Biochemist: The target is a MarR-family DNA-binding transcriptional regulator from Brevundimonas: MAYDATTGAAPRRSRRRNALLEALELFRAADPNVRLSTVLAFLYLCENEGFCISELAAASGMTLATASRASRSLIAPGAPGALAPALGLAELRPLGKVRALHLSPAGRDLRDRLDATIVQATTII

The starting nanobody, numbered sequentially, is: QVQLQESGGGLVQAGGSLRLSCAASGNIFSNNRMGWYRQAPGKEREFVAAILVSGRAFYADSVKGRFTISRDNAKNTVYLQMNSLKPEDTAVYYCASAARDYWGQGTQVTVSS

Modelled complex:
């Protein structure tokens, strides 16, 4: 039995699942009913800012409709096309002739908290 | 200063092939997702294909199976191999990095029926 008597917790190797749980709790704190597609869309955006919606769909394997809904759930409440509850974790910005998703200040804060939880030096995707 | 230069466009018959090239400066190319976009007259610029630094590629549904994106990191160059071309593929094709701060003049692809 791998038990760390110093902290009352299992050794760090067996605690990798706790990092995943803690990361998911950060999303649940933002929206108790958050959809997995919204979580994935945010994480894809963290790895590669500047996705247009069709590009996000292609990268993630989501349908265009799913990527659109996930994107609209990530932008600010009251922004054009926002789908409640809109989390304010992303922004749609014009970038030449396309509109592209970028992290908002709140989105960057969440990304930084996730990095601290998981492994800052290693990209997941 | 030219930071992205597209080439390889031209006139081709339906069913034909073309290979586009994009030479990029190192600061634009290195450690960045590279992509191809296109714009037909009177339409919005649309995503065509992208390739990650890792070599993972992904495509718009309209070109999947017909187009292949690749990159040569030693030459700071990205390619788009376009096969089985259709008149609907007629557009100006643009290369861009993830930041999309820079767009070149593009290269015209015209597919005649």
């Amino acid at each position: 039995m791998a038990y760390d008597a110093t902290t009352g917790a299992a050794p760090r190797r067996s605690r990798r699942r706790n990092a995943l749980l803690e990361a998911l709790e950060l999303f649940r704190a933002a929206d108790p009913n958050v959809r997995l597609s919204t979580v994935l869309a945010f994480l894809y955006l963290c790895e590669n800012e500047g996705f247009c919606i069709s590009e996000l769909a292609a990268a993630s394997g989501m349908t265009l409709a799913t990527a659109s809904r996930a994107s609209r759930s990530l932008i600010a409440p009251g922004a054009p096309g926002a789908l409640a509850p809109a989390l304010g974790l992303a922004e749609l910005r014009p970038l030449g002739k396309v509109r592209a998703l970028h992290l908002s200040p709140a989105g960057r804060d969440l990304r930084d908290r996730l990095d601290a939880t998981i492994v800052q030096a290693t990209t997941i995707i | 200063q030219v930071q992205l230069q597209e080439s390889g466009g031209g006139l081709v018959q339906a069913g034909g092939s073309l290979r586009l090239s994009c030479a990029a400066s190192g600061n634009i190319f290195s450690n960045n997702r590279m992509g191809w976009y296109r714009q037909a007259p009177g339409k919005e610029r649309e995503f065509v294909a992208a390739i990650l630094v890792s070599g993972r590629a992904f495509y718009a549904d309209s070109v999947k199976g017909r187009f292949t994106i690749s990159r040569d990191n030693a030459k700071n160059t990205v390619y788009l191999q376009m096969n089985s071309l259709k008149p609907e593929d007629t557009a100006v094709y643009y290369c861009a990095s993830a930041a999309r701060d820079y767009w070149g003049q593009g290269t015209q692809v015209t597919v005649s029926s």

Structural biologist: All structures and binding changes here are computed predictions, not measurements.

Biochemist: What happens with the nanobody edits F58->W/D101->Y?

Structural biologist: F58 in CDR2 packs against target F51, E55, A58 and A59, while D101 in CDR3 grazes target L95. Predicted binding is greatly reduced, and the complex has no reliable arrangement. Either larger side chain could be responsible.

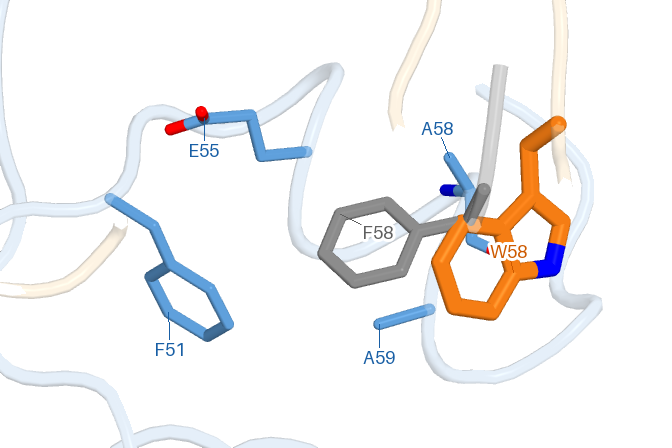
F58->W beside target F51, E55, A58 and A59, with the old side chain gray, the new one orange and target residues blue. Dashes in these pictures mark polar contacts in a single prediction; the text counts only contacts that most of the models share.

Biochemist: And R56->H/Y59->Q, both in CDR2?

Structural biologist: R56 hydrogen-bonds to the backbone of target A59, and Y59 brushes target A58. This candidate scores far below the start, with its placement uncertain. Histidine may not reach that backbone, but the edits cannot be separated.

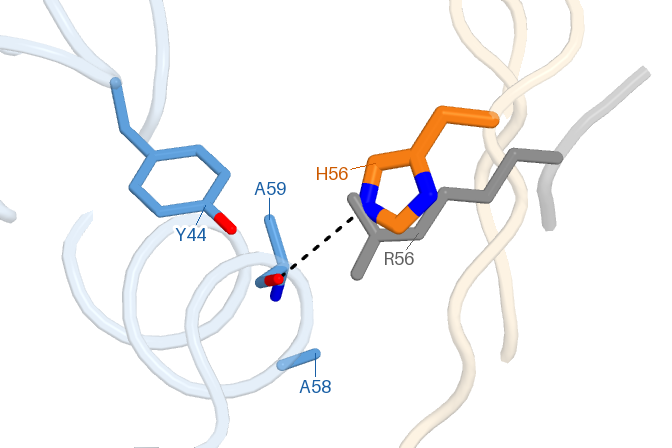
R56->H with target Y44, A58 and A59.

Biochemist: What about A50->Y/R100->M?

Structural biologist: A50 in CDR2 lightly touches target E55. R100 in CDR3 forms a salt bridge with E55 and hydrogen-bonds to the target's G50 backbone. The pair is predicted to impair binding severely, and no dependable complex emerges. Methionine cannot pair with a charge, and tyrosine may crowd the glutamate.

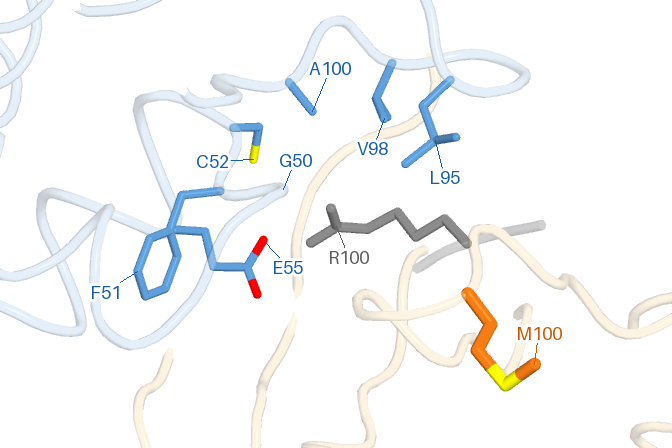
R100->M overlaid on the earlier pose, near target G50, F51 and E55.

Biochemist: How does F58->R/A98->H fare?

Structural biologist: F58 lies against target F51 and the helix bearing E55, and A98 in CDR3 skims target E49 and G50. The change is computed to be highly unfavorable, leaving the docking unresolved. Arginine may suit that largely nonpolar patch poorly, though histidine could contribute.

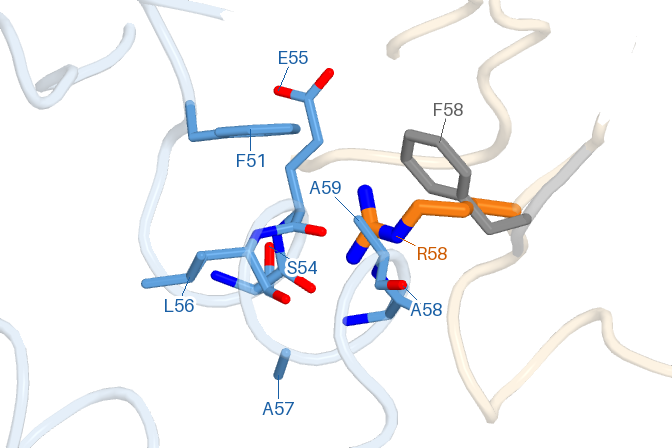
F58->R overlaid on the earlier pose, near target F51, E55, A58 and A59.

Biochemist: What does R33->L/R56->V do?

Structural biologist: R33 in CDR1 hydrogen-bonds to target N48 and the E49 backbone, packs on N48 and F51, and forms a salt bridge with E55. R56 bonds to the target's A59 backbone. The candidate is far inferior by the score and finds no clear position. Neither hydrocarbon side chain can replace those polar interactions.

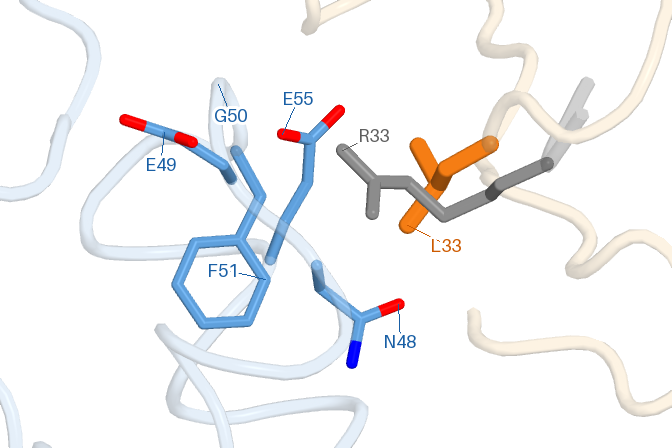
R33->L with target N48, E49, G50, F51 and E55.

Biochemist: And R33->Y/R100->N?

Structural biologist: Both arginines pair with target E55 and bond to the neighboring loop. Predicted binding falls steeply, with no trustworthy placement. The replacements can hydrogen-bond but are neutral, so the acidic patch probably misses the positive charge.

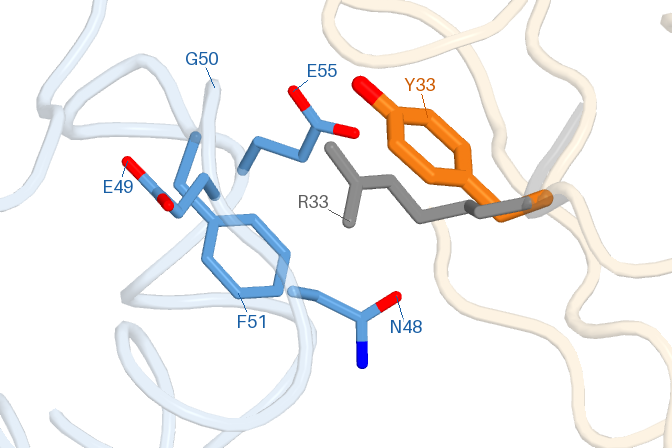
R33->Y overlaid on the earlier pose, near target N48, E49, F51 and E55.

Biochemist: What about A99->P/D101->G in CDR3?

Structural biologist: Both old residues only graze target L95. This scores far above the start and becomes the best design so far. P99 packs against target E49, G101 still brushes L95, and framework W103 gains packing on target V98. Proline may steady the loop, while glycine allows a tight turn and removes a negative charge near an acidic surface. Their shares are unknown.

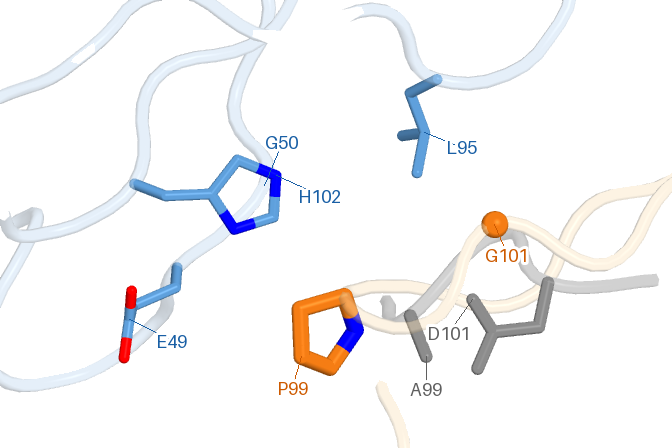
A99->P/D101->G with target E49, G50, L95 and H102.

Biochemist: On that background, what does Y59->M/P99->N do?

Structural biologist: Y59 brushes target A58, and P99 rests on target E49. Predicted binding is reduced, so neither edit stays. M59 keeps the faint contact, whereas N99 merely skims target E49, G50 and L95. Losing proline's packing and rigidity is a plausible cause.

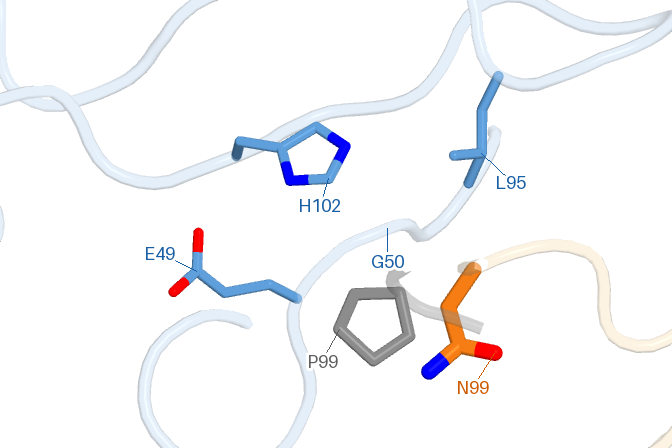
P99->N with target E49, G50, L95 and H102.

Biochemist: And F58->W/A98->M?

Structural biologist: F58 covers target F51, E55, A58 and A59, while A98 scarcely meets target E49 and G50. The pair is predicted to improve binding, and both edits carry forward. W58 keeps the packing and adds a hydrogen bond to E55, which phenylalanine cannot donate. M98 reaches the nonpolar target L95. Either may help, and tryptophan's earlier poor showing probably reflects D101->Y or the older CDR3.

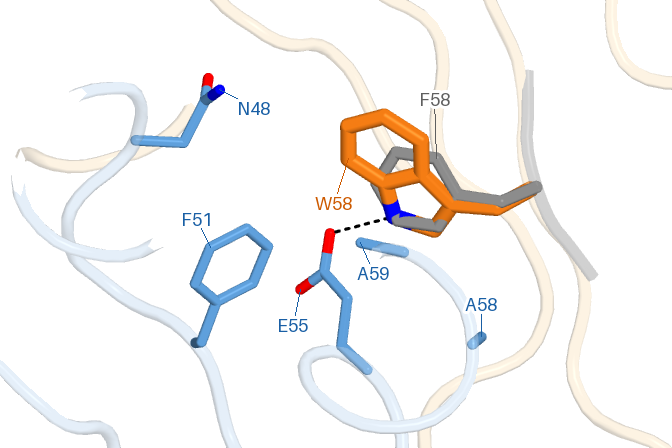
F58->W with target N48, F51, E55, A58 and A59.

Biochemist: How about W58->Y/P99->Q?

Structural biologist: W58 packs on that same patch and bonds to target E55, and P99 contacts target E49. The candidate scores below the best design so far. Y58 loses target F51 and the hydrogen bond, and framework Y37 loses target V98. Q99 bonds to target N48, M98 gains packing on target G50 and V98, and W103 bonds to the target's L95 backbone. Apparently those gains do not make up for the losses.

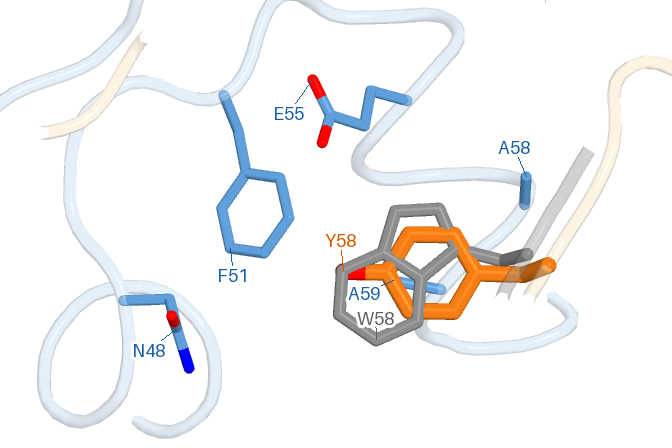
W58->Y with target N48, F51, E55, A58 and A59.

Biochemist: What comes of R33->V/G101->F?

Structural biologist: R33 now links target N48, F51, E55 and the backbone of E49 and G50. G101 grazes target L95. The edits are computed to be strongly unfavorable, and the binding mode is uncertain. Valine cannot span that network, and phenylalanine may disturb CDR3.

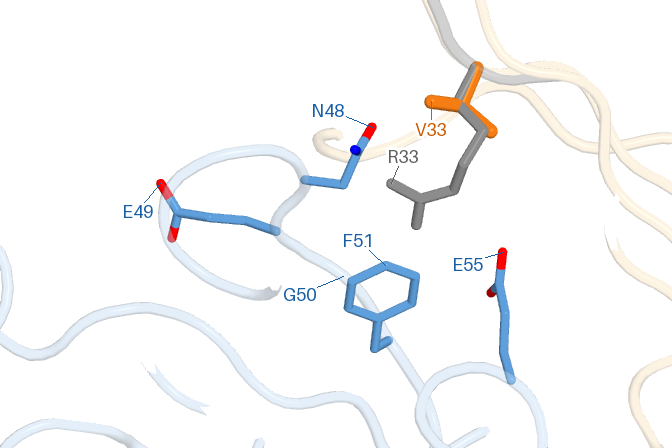
R33->V overlaid on the earlier pose, near target N48, E49, G50 and E55.

Biochemist: And R33->N/P99->A?

Structural biologist: R33 ties the target's N48 loop to E55, and P99 packs on target E49. Predicted binding drops sharply, without a credible complex. Asparagine is probably too short and lacks the charge, but undoing the proline may also matter.

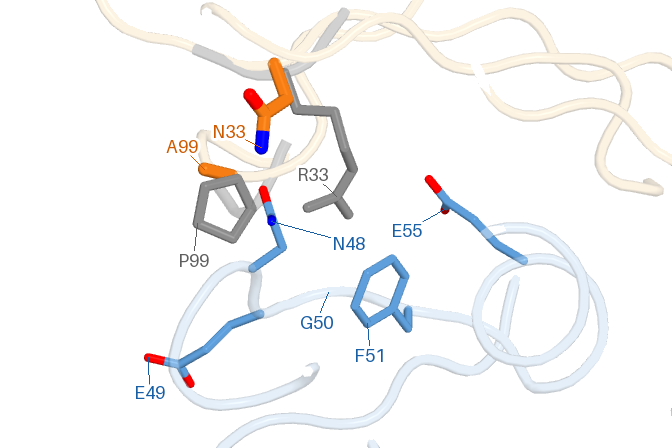
R33->N/P99->A overlaid on the earlier pose, near target N48, E49, G50 and E55.

Biochemist: What about A50->T/G101->R?

Structural biologist: These small residues have only glancing contacts, A50 with target E55 and G101 with target L95. The candidate scores far below the best design so far and cannot be placed reliably. Such light contacts explain little, though space may be tight at either position.

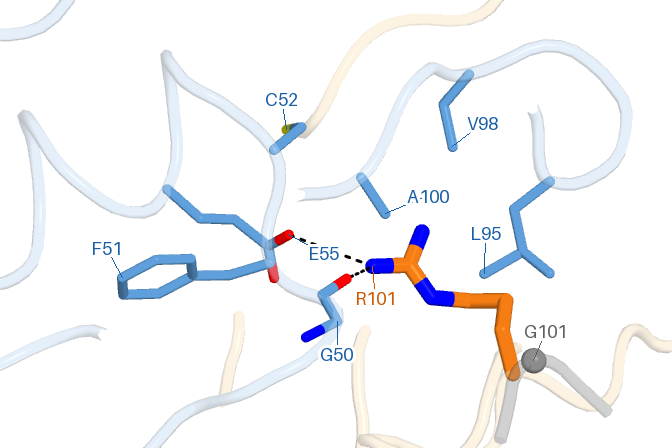
G101->R near target G50, F51, E55, L95 and V98.

Biochemist: How does S54->D/R56->K in CDR2 compare?

Structural biologist: The nanobody's S54 has no lasting contact with the target, and R56 bonds to the target's A59 backbone. This one is superior by the score and becomes the best design so far. Neither D54 nor K56 touches the target consistently, so the contacts do not explain the gain. The R56 bond does appear dispensable.

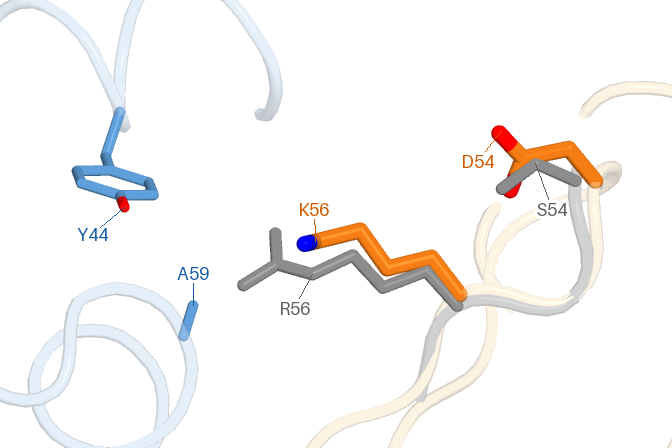
S54->D/R56->K with target Y44 and A59.

Biochemist: And A50->L/G101->L?

Structural biologist: A50 just reaches target E55, and G101 just reaches target L95. Together the edits are predicted to impair binding greatly. The nanobody docks differently: L50 has no steady contact, while L101 packs on target E55 and A59 and makes a backbone hydrogen bond to target N48. The added bulk may not fit the original arrangement.

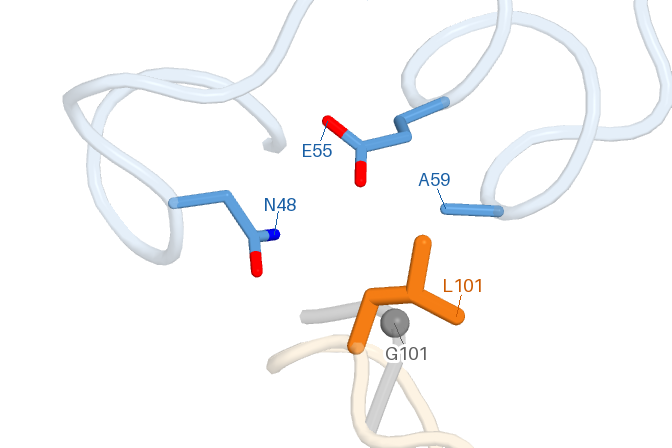
G101->L with target N48, E55 and A59, the old binder overlaid on the new pose.

Biochemist: What does P99->L/G101->D do?

Structural biologist: P99 sits against target E49, with G101 at the edge of target L95. The result is much inferior by the score, with no convincing placement. Both CDR3 edits from the earlier large gain are gone, so the loop may lose its favorable shape.

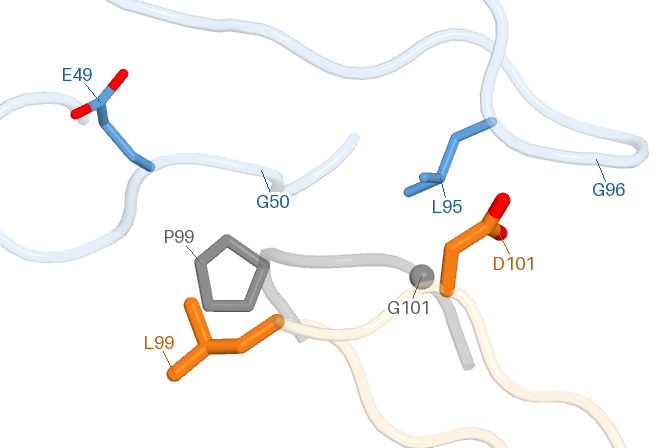
P99->L/G101->D with target E49, G50, L95 and G96.

Biochemist: And R33->L/Y59->L?

Structural biologist: R33 holds its network around target N48 and E55, while Y59 brushes target A58. Predicted binding is heavily reduced, and the docking is again unresolved. Losing the arginine's charge and hydrogen bonds is the likelier cause, given how little Y59 touches.

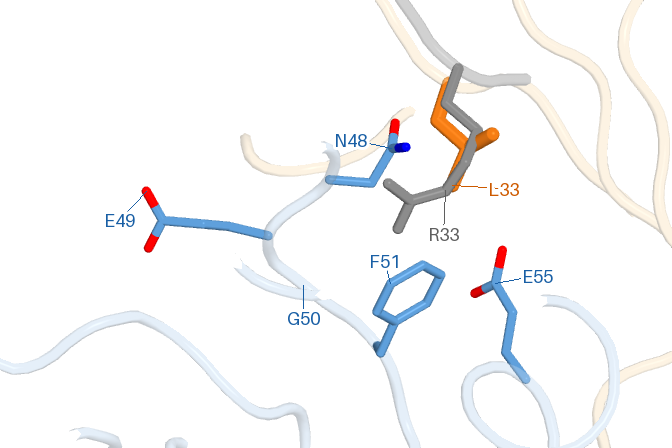
R33->L overlaid on the earlier pose, near target N48, E49, G50 and E55.

Biochemist: Which design is best overall?

Structural biologist: The one carrying S54->D/R56->K/F58->W/A98->M/A99->P/D101->G. It scores far above the start, and its predicted interface is confident: QVQLQESGGGLVQAGGSLRLSCAASGNIFSNNRMGWYRQAPGKEREFVAAILVDGKAWYADSVKGRFTISRDNAKNTVYLQMNSLKPEDTAVYYCASMPRGYWGQGTQVTVSS

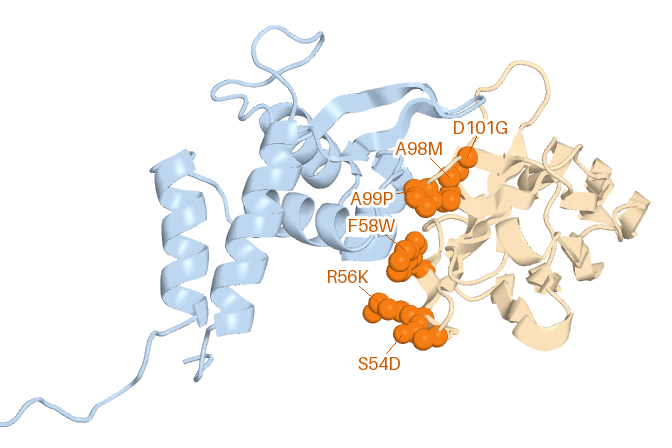
The whole final complex, with the target pale blue, the binder pale orange and side chains that differ from the start as orange spheres.

Biochemist: So what does this target want from a binder?

Structural biologist: The predictions favor a binder organized around target E55. The nanobody's R33 supplies a long, positive side chain that pairs with it and bonds to the target's N48 to G50 loop. Y37 and W58 add hydrogen bonds to E55, and F47 packs against it. At position 58, a large aromatic donor suits target F51, A58 and A59.

The target's strand region favors nonpolar packing: nanobody M98 on L95, and framework Y37, R45 and W103 on V98. R45 also lies against target K97, and W103 bonds to the L95 backbone. In CDR3, the predictions favor proline at 99, against target E49, and glycine at 101.

They argue against replacing R33 or P99, or enlarging A50 or G101. Keeping R100 is prudent too, although it is not among the final design's main contacts. Every edit comes paired with another, so these preferences for single positions remain inferences.